A tryptophan on a β-strand marks the binding site of our target, a STAS/SEC14 domain-containing protein from Pontibacter. Hydrophobic and acidic side chains surround it, and the site continues across a helix near the C-terminus.

Target sequence: MFEFENSYLLLWVDTTIHLMYSDWLRPVTTEEYREGNNLLLEQLREKDIQNWIADSSRLGDISQEDEKWTLQEFVPALAASNLLKLARIGGEDTGSHAKFEQFVKRAEPIYIGNIQVRQFITYKEAADWVGEIPV

The binder is a nanobody with this starting sequence: EVQLVESGGGLVQPGGSLTLSCAASGSTDYIFVMAWYRQAPGKKRELVAGITTSGSTLYMDSVKGRFTISRDNAKNSVYLQMNSLRAEDTAVYYCAALSFETRPHYYWGQGTLVTVSS

This is the structural model for those sequences.
């Protein structure tokens, strides 16, 4: 088991069950956003991670520049990994949920057929979905 | 907090069978995975089998086809049916629960000894 925490990101990997968990602990700068996501990609490349529960409820809005980076750099790298399911835990704010869903529609053609992505409000719902038998 | 209580260990001959049981109590609504680990003398603890709340299962290669993990959600219990036991299956078997109430956290039972010997 691998665990990392700094002032803005916690991540945890259990390779025996192919699971990554991440938690953005506060809003971040562009530099922190890139650094944290590159660390997450490093785990996805180096470990056989098939399921990811990502708590982004405290991340807040990211800039258009960071959205572009995510689409152009992060998503293609994600699509090249062994990931099958990404469960995002968002805040209860409906604007945040809508923004994420619009981003997923833009990103989906890059990972379609390989990765399933869903949003949840609670950890229980996310864990239950990730635990379903893939068919 | 989650508490785990194992039972069903004992002495069995090669080729025999045992069923291990683990009952969970406490904050069980947040358990994502229940699993059996084992530790033989002088070896590292290793995953034997795991089961999610939805019934998805995982087995180590050496036990596939011989061991079956199952669960009873109403009793918050997990079972390990061990068939065709071999001497190399001798170990202390631990029940484990991975909880996602907040950060992921493993809870462990105290272990039950399984001895496979003539």

Numbering runs sequentially along each chain, without an antibody scheme. All structures and binding effects here are computed, not measured. At the outset, the binder's CDR3 covers target Trp12 and Tyr21, CDR1 lies against the helix, and CDR2 meets the helix end around Gly131. Each candidate is built on, and compared with, the best design so far, which we call the template.

We begin by changing the binder with Phe32Trp/Thr102Phe/Pro104Tyr. Phe32 rests against target Leu19, Ala127, Val130 and Gly131, Thr102 grazes Tyr123, and Pro104 sits on Trp12 and Tyr21. What follows for predicted binding is severe impairment. The nanobody can no longer be placed reliably, and this candidate alone cannot tell us which change is responsible.

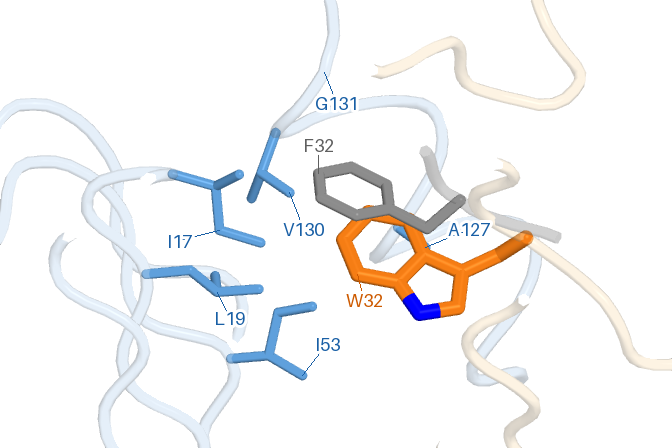
Phe32Trp, with the old side chain in gray, the new one in orange, and target residues including Leu19, Ala127 and Val130 in blue. Dashes in these pictures mark polar contacts in a single prediction; the text goes by what most predictions agree on, which may be fewer bonds.

Now take Pro104Tyr alone, replacing the CDR3 ring that lies against target Trp12 and Tyr21. This variant is predicted to bind the target far worse. Again no dependable complex emerges. Proline both restricts the backbone and offers a compact surface to aromatic rings, so losing either property could be the cause.

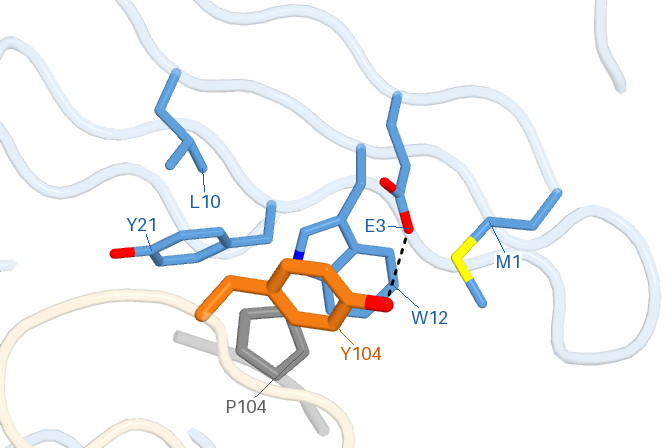
Pro104Tyr beside target Leu10, Trp12 and Tyr21.

Consider Ser54Met/Ser56Arg/Glu101Asp. In CDR2, Ser54 hydrogen-bonds to the target backbone at Gly131 and Glu132, and Ser56 touches Ile133; in CDR3, Glu101 only brushes target Tyr123. In the presence of these changes, modelled binding appears enhanced, and this becomes the template. Met54 lies along target Asp128, Gly131 and Glu132, while Arg56 bonds to the backbone of Val130. Asp101 remains marginal. Elsewhere, binder Thr102 gains a backbone hydrogen bond to target Tyr21, and binder Asp29 loses its bond to Lys124. The longer CDR2 side chains plausibly hold the helix end better, but their contributions are not separated here.

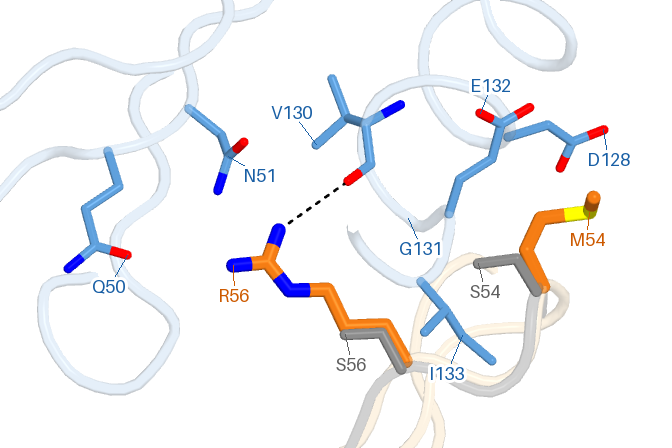
Ser54Met and Ser56Arg around target Asp128, Val130, Gly131 and Glu132.

The binder is next changed by Tyr106Met. This CDR3 tyrosine contacts target Met1 and Trp12 and hydrogen-bonds to Asp14. The computed result is a large impairment, with no trustworthy binding geometry. Methionine is hydrophobic but has neither ring nor hydroxyl, which suggests that this spot needs flat packing, a hydrogen-bond donor, or both.

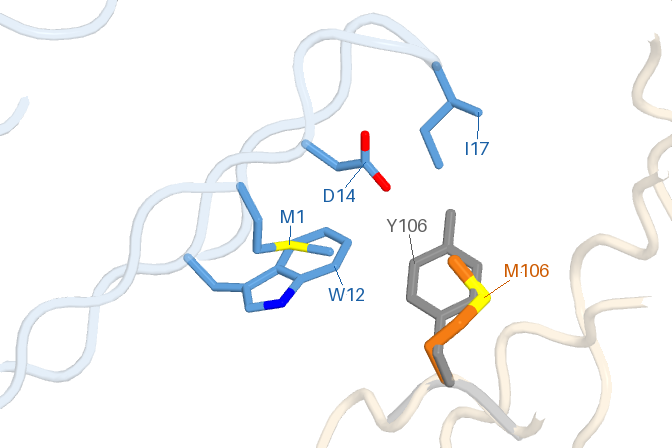
Tyr106Met, laid onto the template's pose, near target Met1, Trp12 and Asp14.

Met54Ser restores the original residue where methionine covers target Asp128, Gly131 and Glu132. The variant is expected to bind worse. Serine recovers its hydrogen bonds to the target backbone, yet those from binder Arg56 to Val130 and from binder Thr102 to Tyr21 disappear. Methionine's packing, and perhaps its support of other contacts, seems worth more than the serine's bonds.

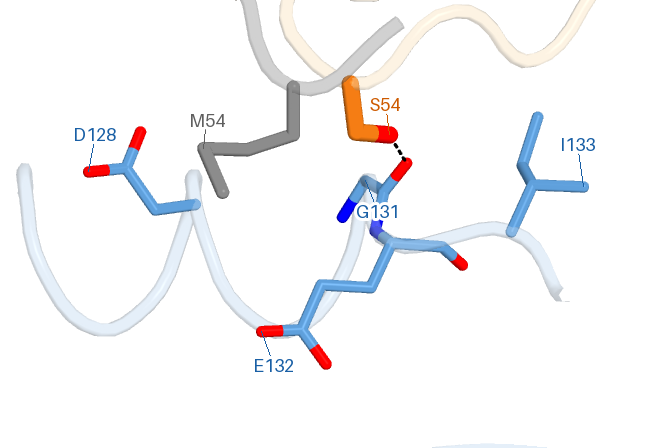
Met54Ser with target Asp128, Gly131, Glu132 and Ile133.

Ser99Val alters a CDR3 residue that has no persistent contact with the target. With valine present, predicted binding appears enhanced, and Val99 joins the template. It makes no lasting contact either, so the interface does not explain the gain. A β-branched residue might steady the loop, but that is conjecture.

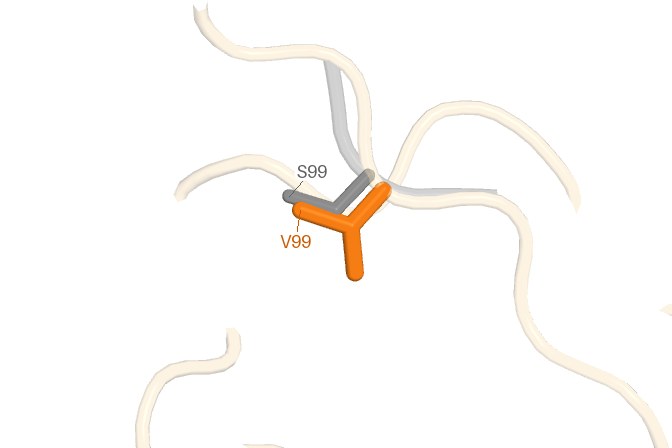
Ser99Val, with no target residue near enough to be drawn.

Back in CDR2, the binder is changed by Arg56Trp. The arginine bonds to the backbone of target Val130 and touches Gly131 and Glu132, though it lies near the like charge of Lys85. What follows is essentially no net effect on computed binding, so Arg56 stays. Tryptophan spreads over target Gly131, Ile133 and Pro134, and binder Phe32 picks up Gly131. This packing, with relief of the repulsion, may offset the missing hydrogen bond.

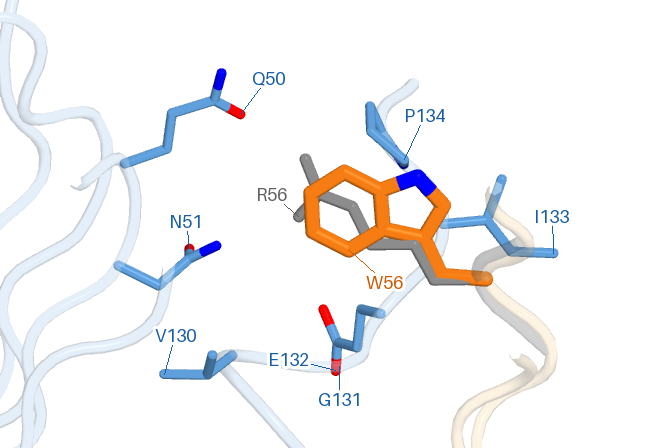
Arg56Trp near target Val130, Gly131, Ile133 and Pro134.

Phe100Ile replaces a CDR3 ring that reaches target Tyr21, Ile53, Tyr123 and Ala127. This variant binds the target better in the prediction and becomes the template. Isoleucine keeps only Tyr123, but other binder residues gain: Phe32 meets Val130, Thr102 meets Tyr123, and Tyr106 meets Met1. The smaller side chain may let the surrounding loops settle, so judge a change across the whole interface.

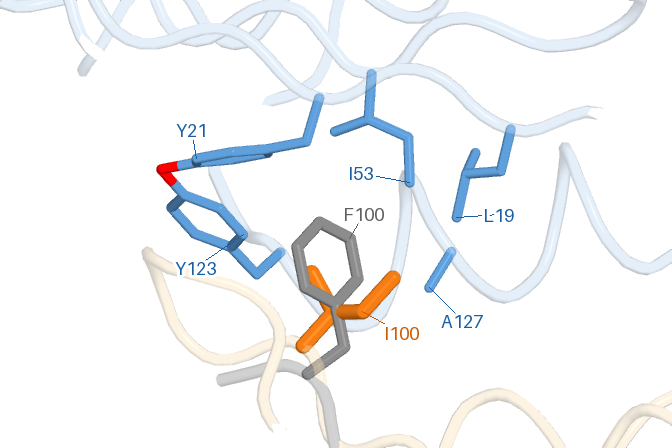
Phe100Ile among target Tyr21, Ile53, Tyr123 and Ala127.

The next candidate carries Thr52Gly/Thr102Trp/Pro104Trp. In CDR2, Thr52 touches target Gly131 and bonds to its backbone; in CDR3, Thr102 leans on Tyr123, and Pro104 on Trp12 and Tyr21. With these changes, modelled binding appears greatly diminished, and no convincing arrangement of the complex remains. Losing the proline could suffice, so we learn little about either threonine.

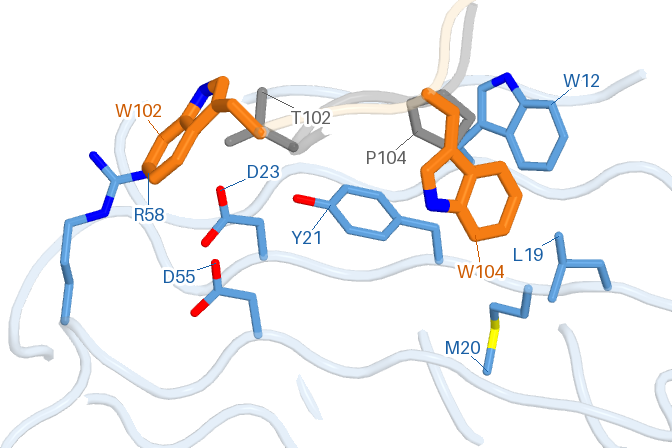
Thr102Trp and Pro104Trp, laid onto the template's pose, near target Trp12, Tyr21, Asp23 and Arg58.

The binder is then changed by Pro104Ala, leaving a methyl group where the ring meets target Trp12 and Tyr21. A large impairment of binding is predicted, and the nanobody's position becomes uncertain. Since a small residue fares as poorly as tyrosine, crowding alone is an unlikely explanation.

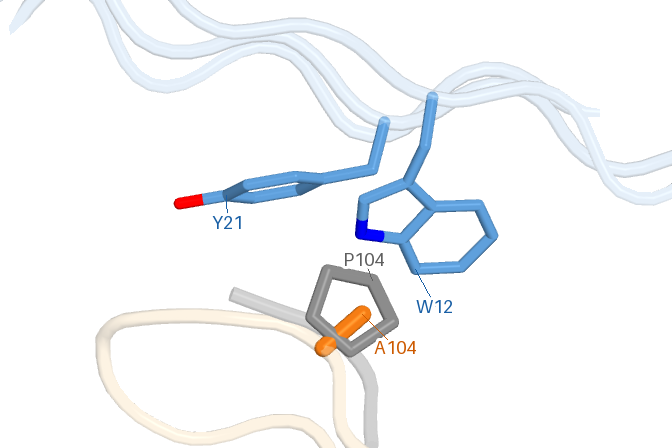
Pro104Ala facing target Trp12 and Tyr21.

Asp29Phe/Met54Gly/Thr102Gly involves every CDR. Asp29 skims target Lys124, Met54 covers Asp128, Gly131 and Glu132, and Thr102 contacts Tyr123. The variant is computed to bind far worse. Phe29 finds no steady partner, and both glycines make only glancing contact. Binder Tyr30 gains target Ala127 and a hydrogen bond to Asp128, but binder Phe32 and Arg56 both let go of Val130. A loosened hold on the helix end is a reasonable inference, though no single change can be blamed.

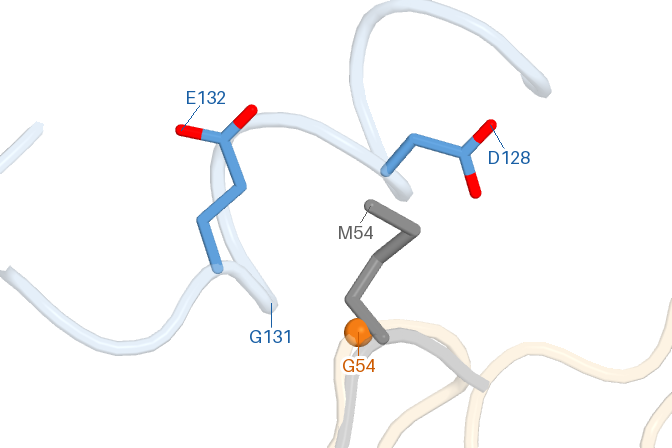
Met54Gly beside target Asp128, Gly131 and Glu132.

Pro104Met offers target Trp12 and Tyr21 a flexible hydrophobic chain in place of the ring. In its presence, predicted binding appears sharply diminished, without a reliable bound pose. Aromatic, small and flexible replacements now agree, pointing to proline's particular shape or backbone constraint.

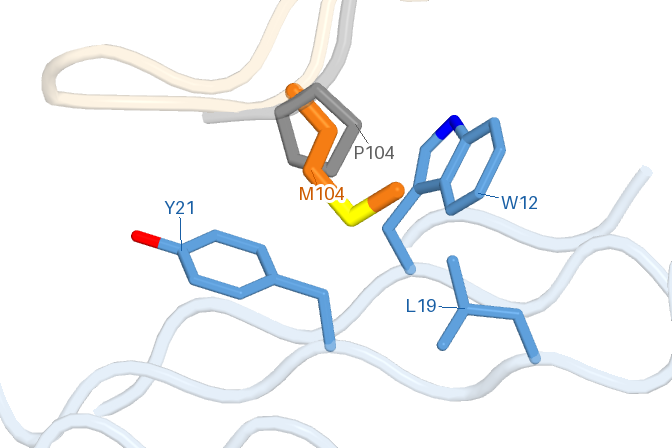
Pro104Met near target Trp12, Leu19 and Tyr21.

One residue earlier, the binder is changed by Arg103Gly. This arginine forms salt bridges with target Glu3 and Glu5 and rests on Leu10. What follows for modelled binding is impairment. Glycine scarcely reaches target Tyr21 and Tyr123, and binder Thr102 slips off Tyr123. The lost charge pairing is the likely cost, possibly compounded by a more flexible loop.

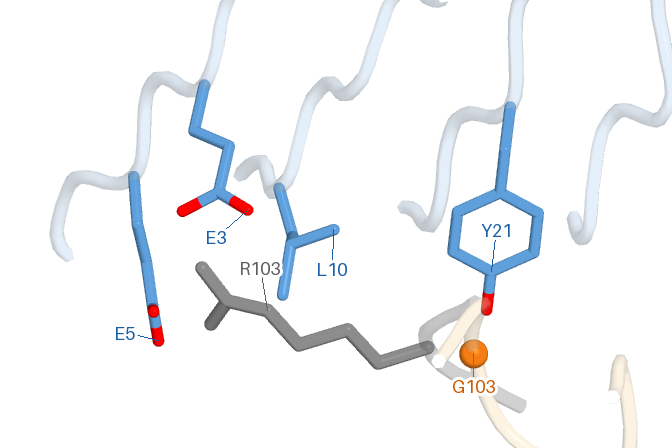
Arg103Gly with target Glu3, Glu5, Leu10 and Tyr21.

Met54His puts a polar ring where methionine lies along target Asp128, Gly131 and Glu132. The variant is predicted to bind worse. Histidine retains Asp128 and Glu132 but misses Gly131. Taken with serine, this suggests that a long, pliable side chain best covers the surface left open by the target's glycine.

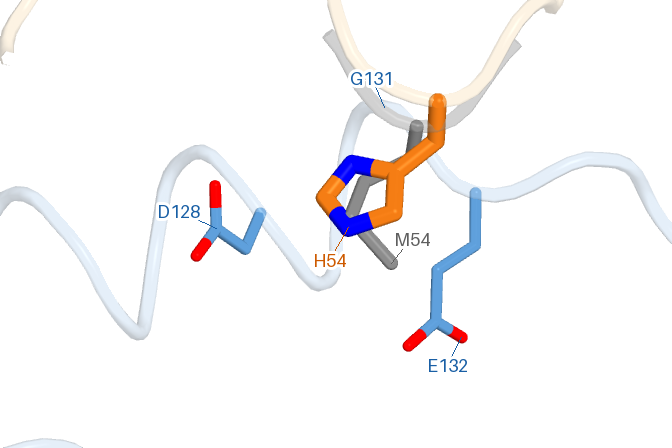
Met54His beside target Asp128, Gly131 and Glu132.

Consider Arg56Asp/Thr102Tyr/Arg103Leu. Arg56 bonds to the backbone of target Val130 and runs along Gly131 to Pro134, Thr102 touches Tyr123, and Arg103 pairs with Glu3 and Glu5. With these changes, computed binding appears greatly diminished. Asp56 holds only target Ile133, Tyr102 hydrogen-bonds to Asp23 and Arg58, and Leu103 contacts Leu10, Trp12 and Tyr21, while binder Tyr106 loses Trp12. Removing positive charges and adding a negative one probably suits this acidic surface poorly, although the changes are not separated.

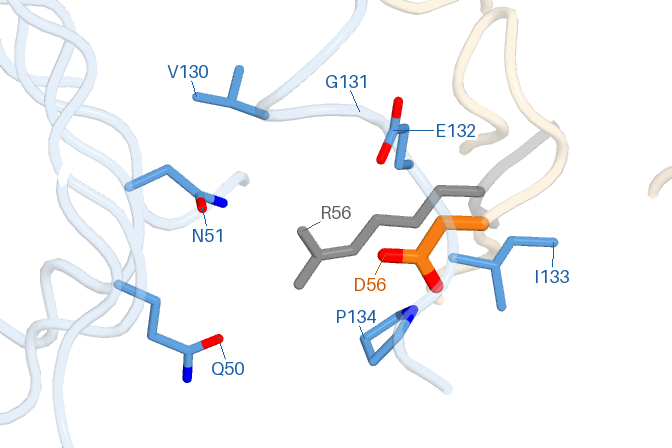
Arg56Asp near target Val130, Glu132, Ile133 and Pro134.

The best design overall carries Ser54Met/Ser56Arg/Ser99Val/Phe100Ile/Glu101Asp. It is predicted to bind far better than the starting nanobody, and its interface is modelled with confidence.

Final sequence: EVQLVESGGGLVQPGGSLTLSCAASGSTDYIFVMAWYRQAPGKKRELVAGITTMGRTLYMDSVKGRFTISRDNAKNSVYLQMNSLRAEDTAVYYCAALVIDTRPHYYWGQGTLVTVSS

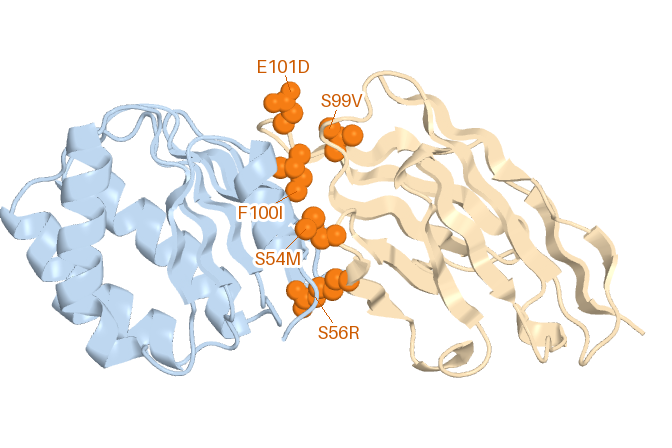
The final complex, with the target in pale blue, the binder in pale orange, and side chains that differ from the start as orange spheres.

What, then, does this target want? On its strands, the predictions favor a CDR3 with Pro104 against target Trp12 and Tyr21, Tyr106 offering a ring to Trp12 and a hydrogen bond to Asp14, and a positive Arg103 beside Glu3 and Glu5. They also prefer isoleucine to phenylalanine at binder position 100, and valine to serine at 99, the latter for reasons the contacts do not reveal. Binder Asp101 is never tested alone.

At the helix end, the predictions favor a flexible, nonpolar methionine at binder position 54, while position 56 accepts the large side chains of arginine and tryptophan about equally. Binder Phe32 and Thr52 also contact this helix, but their individual importance is unresolved. The things to avoid, by these predictions, are replacing the binder's Pro104, giving up the ring and hydroxyl of Tyr106, trading Met54 for a short or polar residue, and stripping away the arginine that faces the target's Glu3 and Glu5.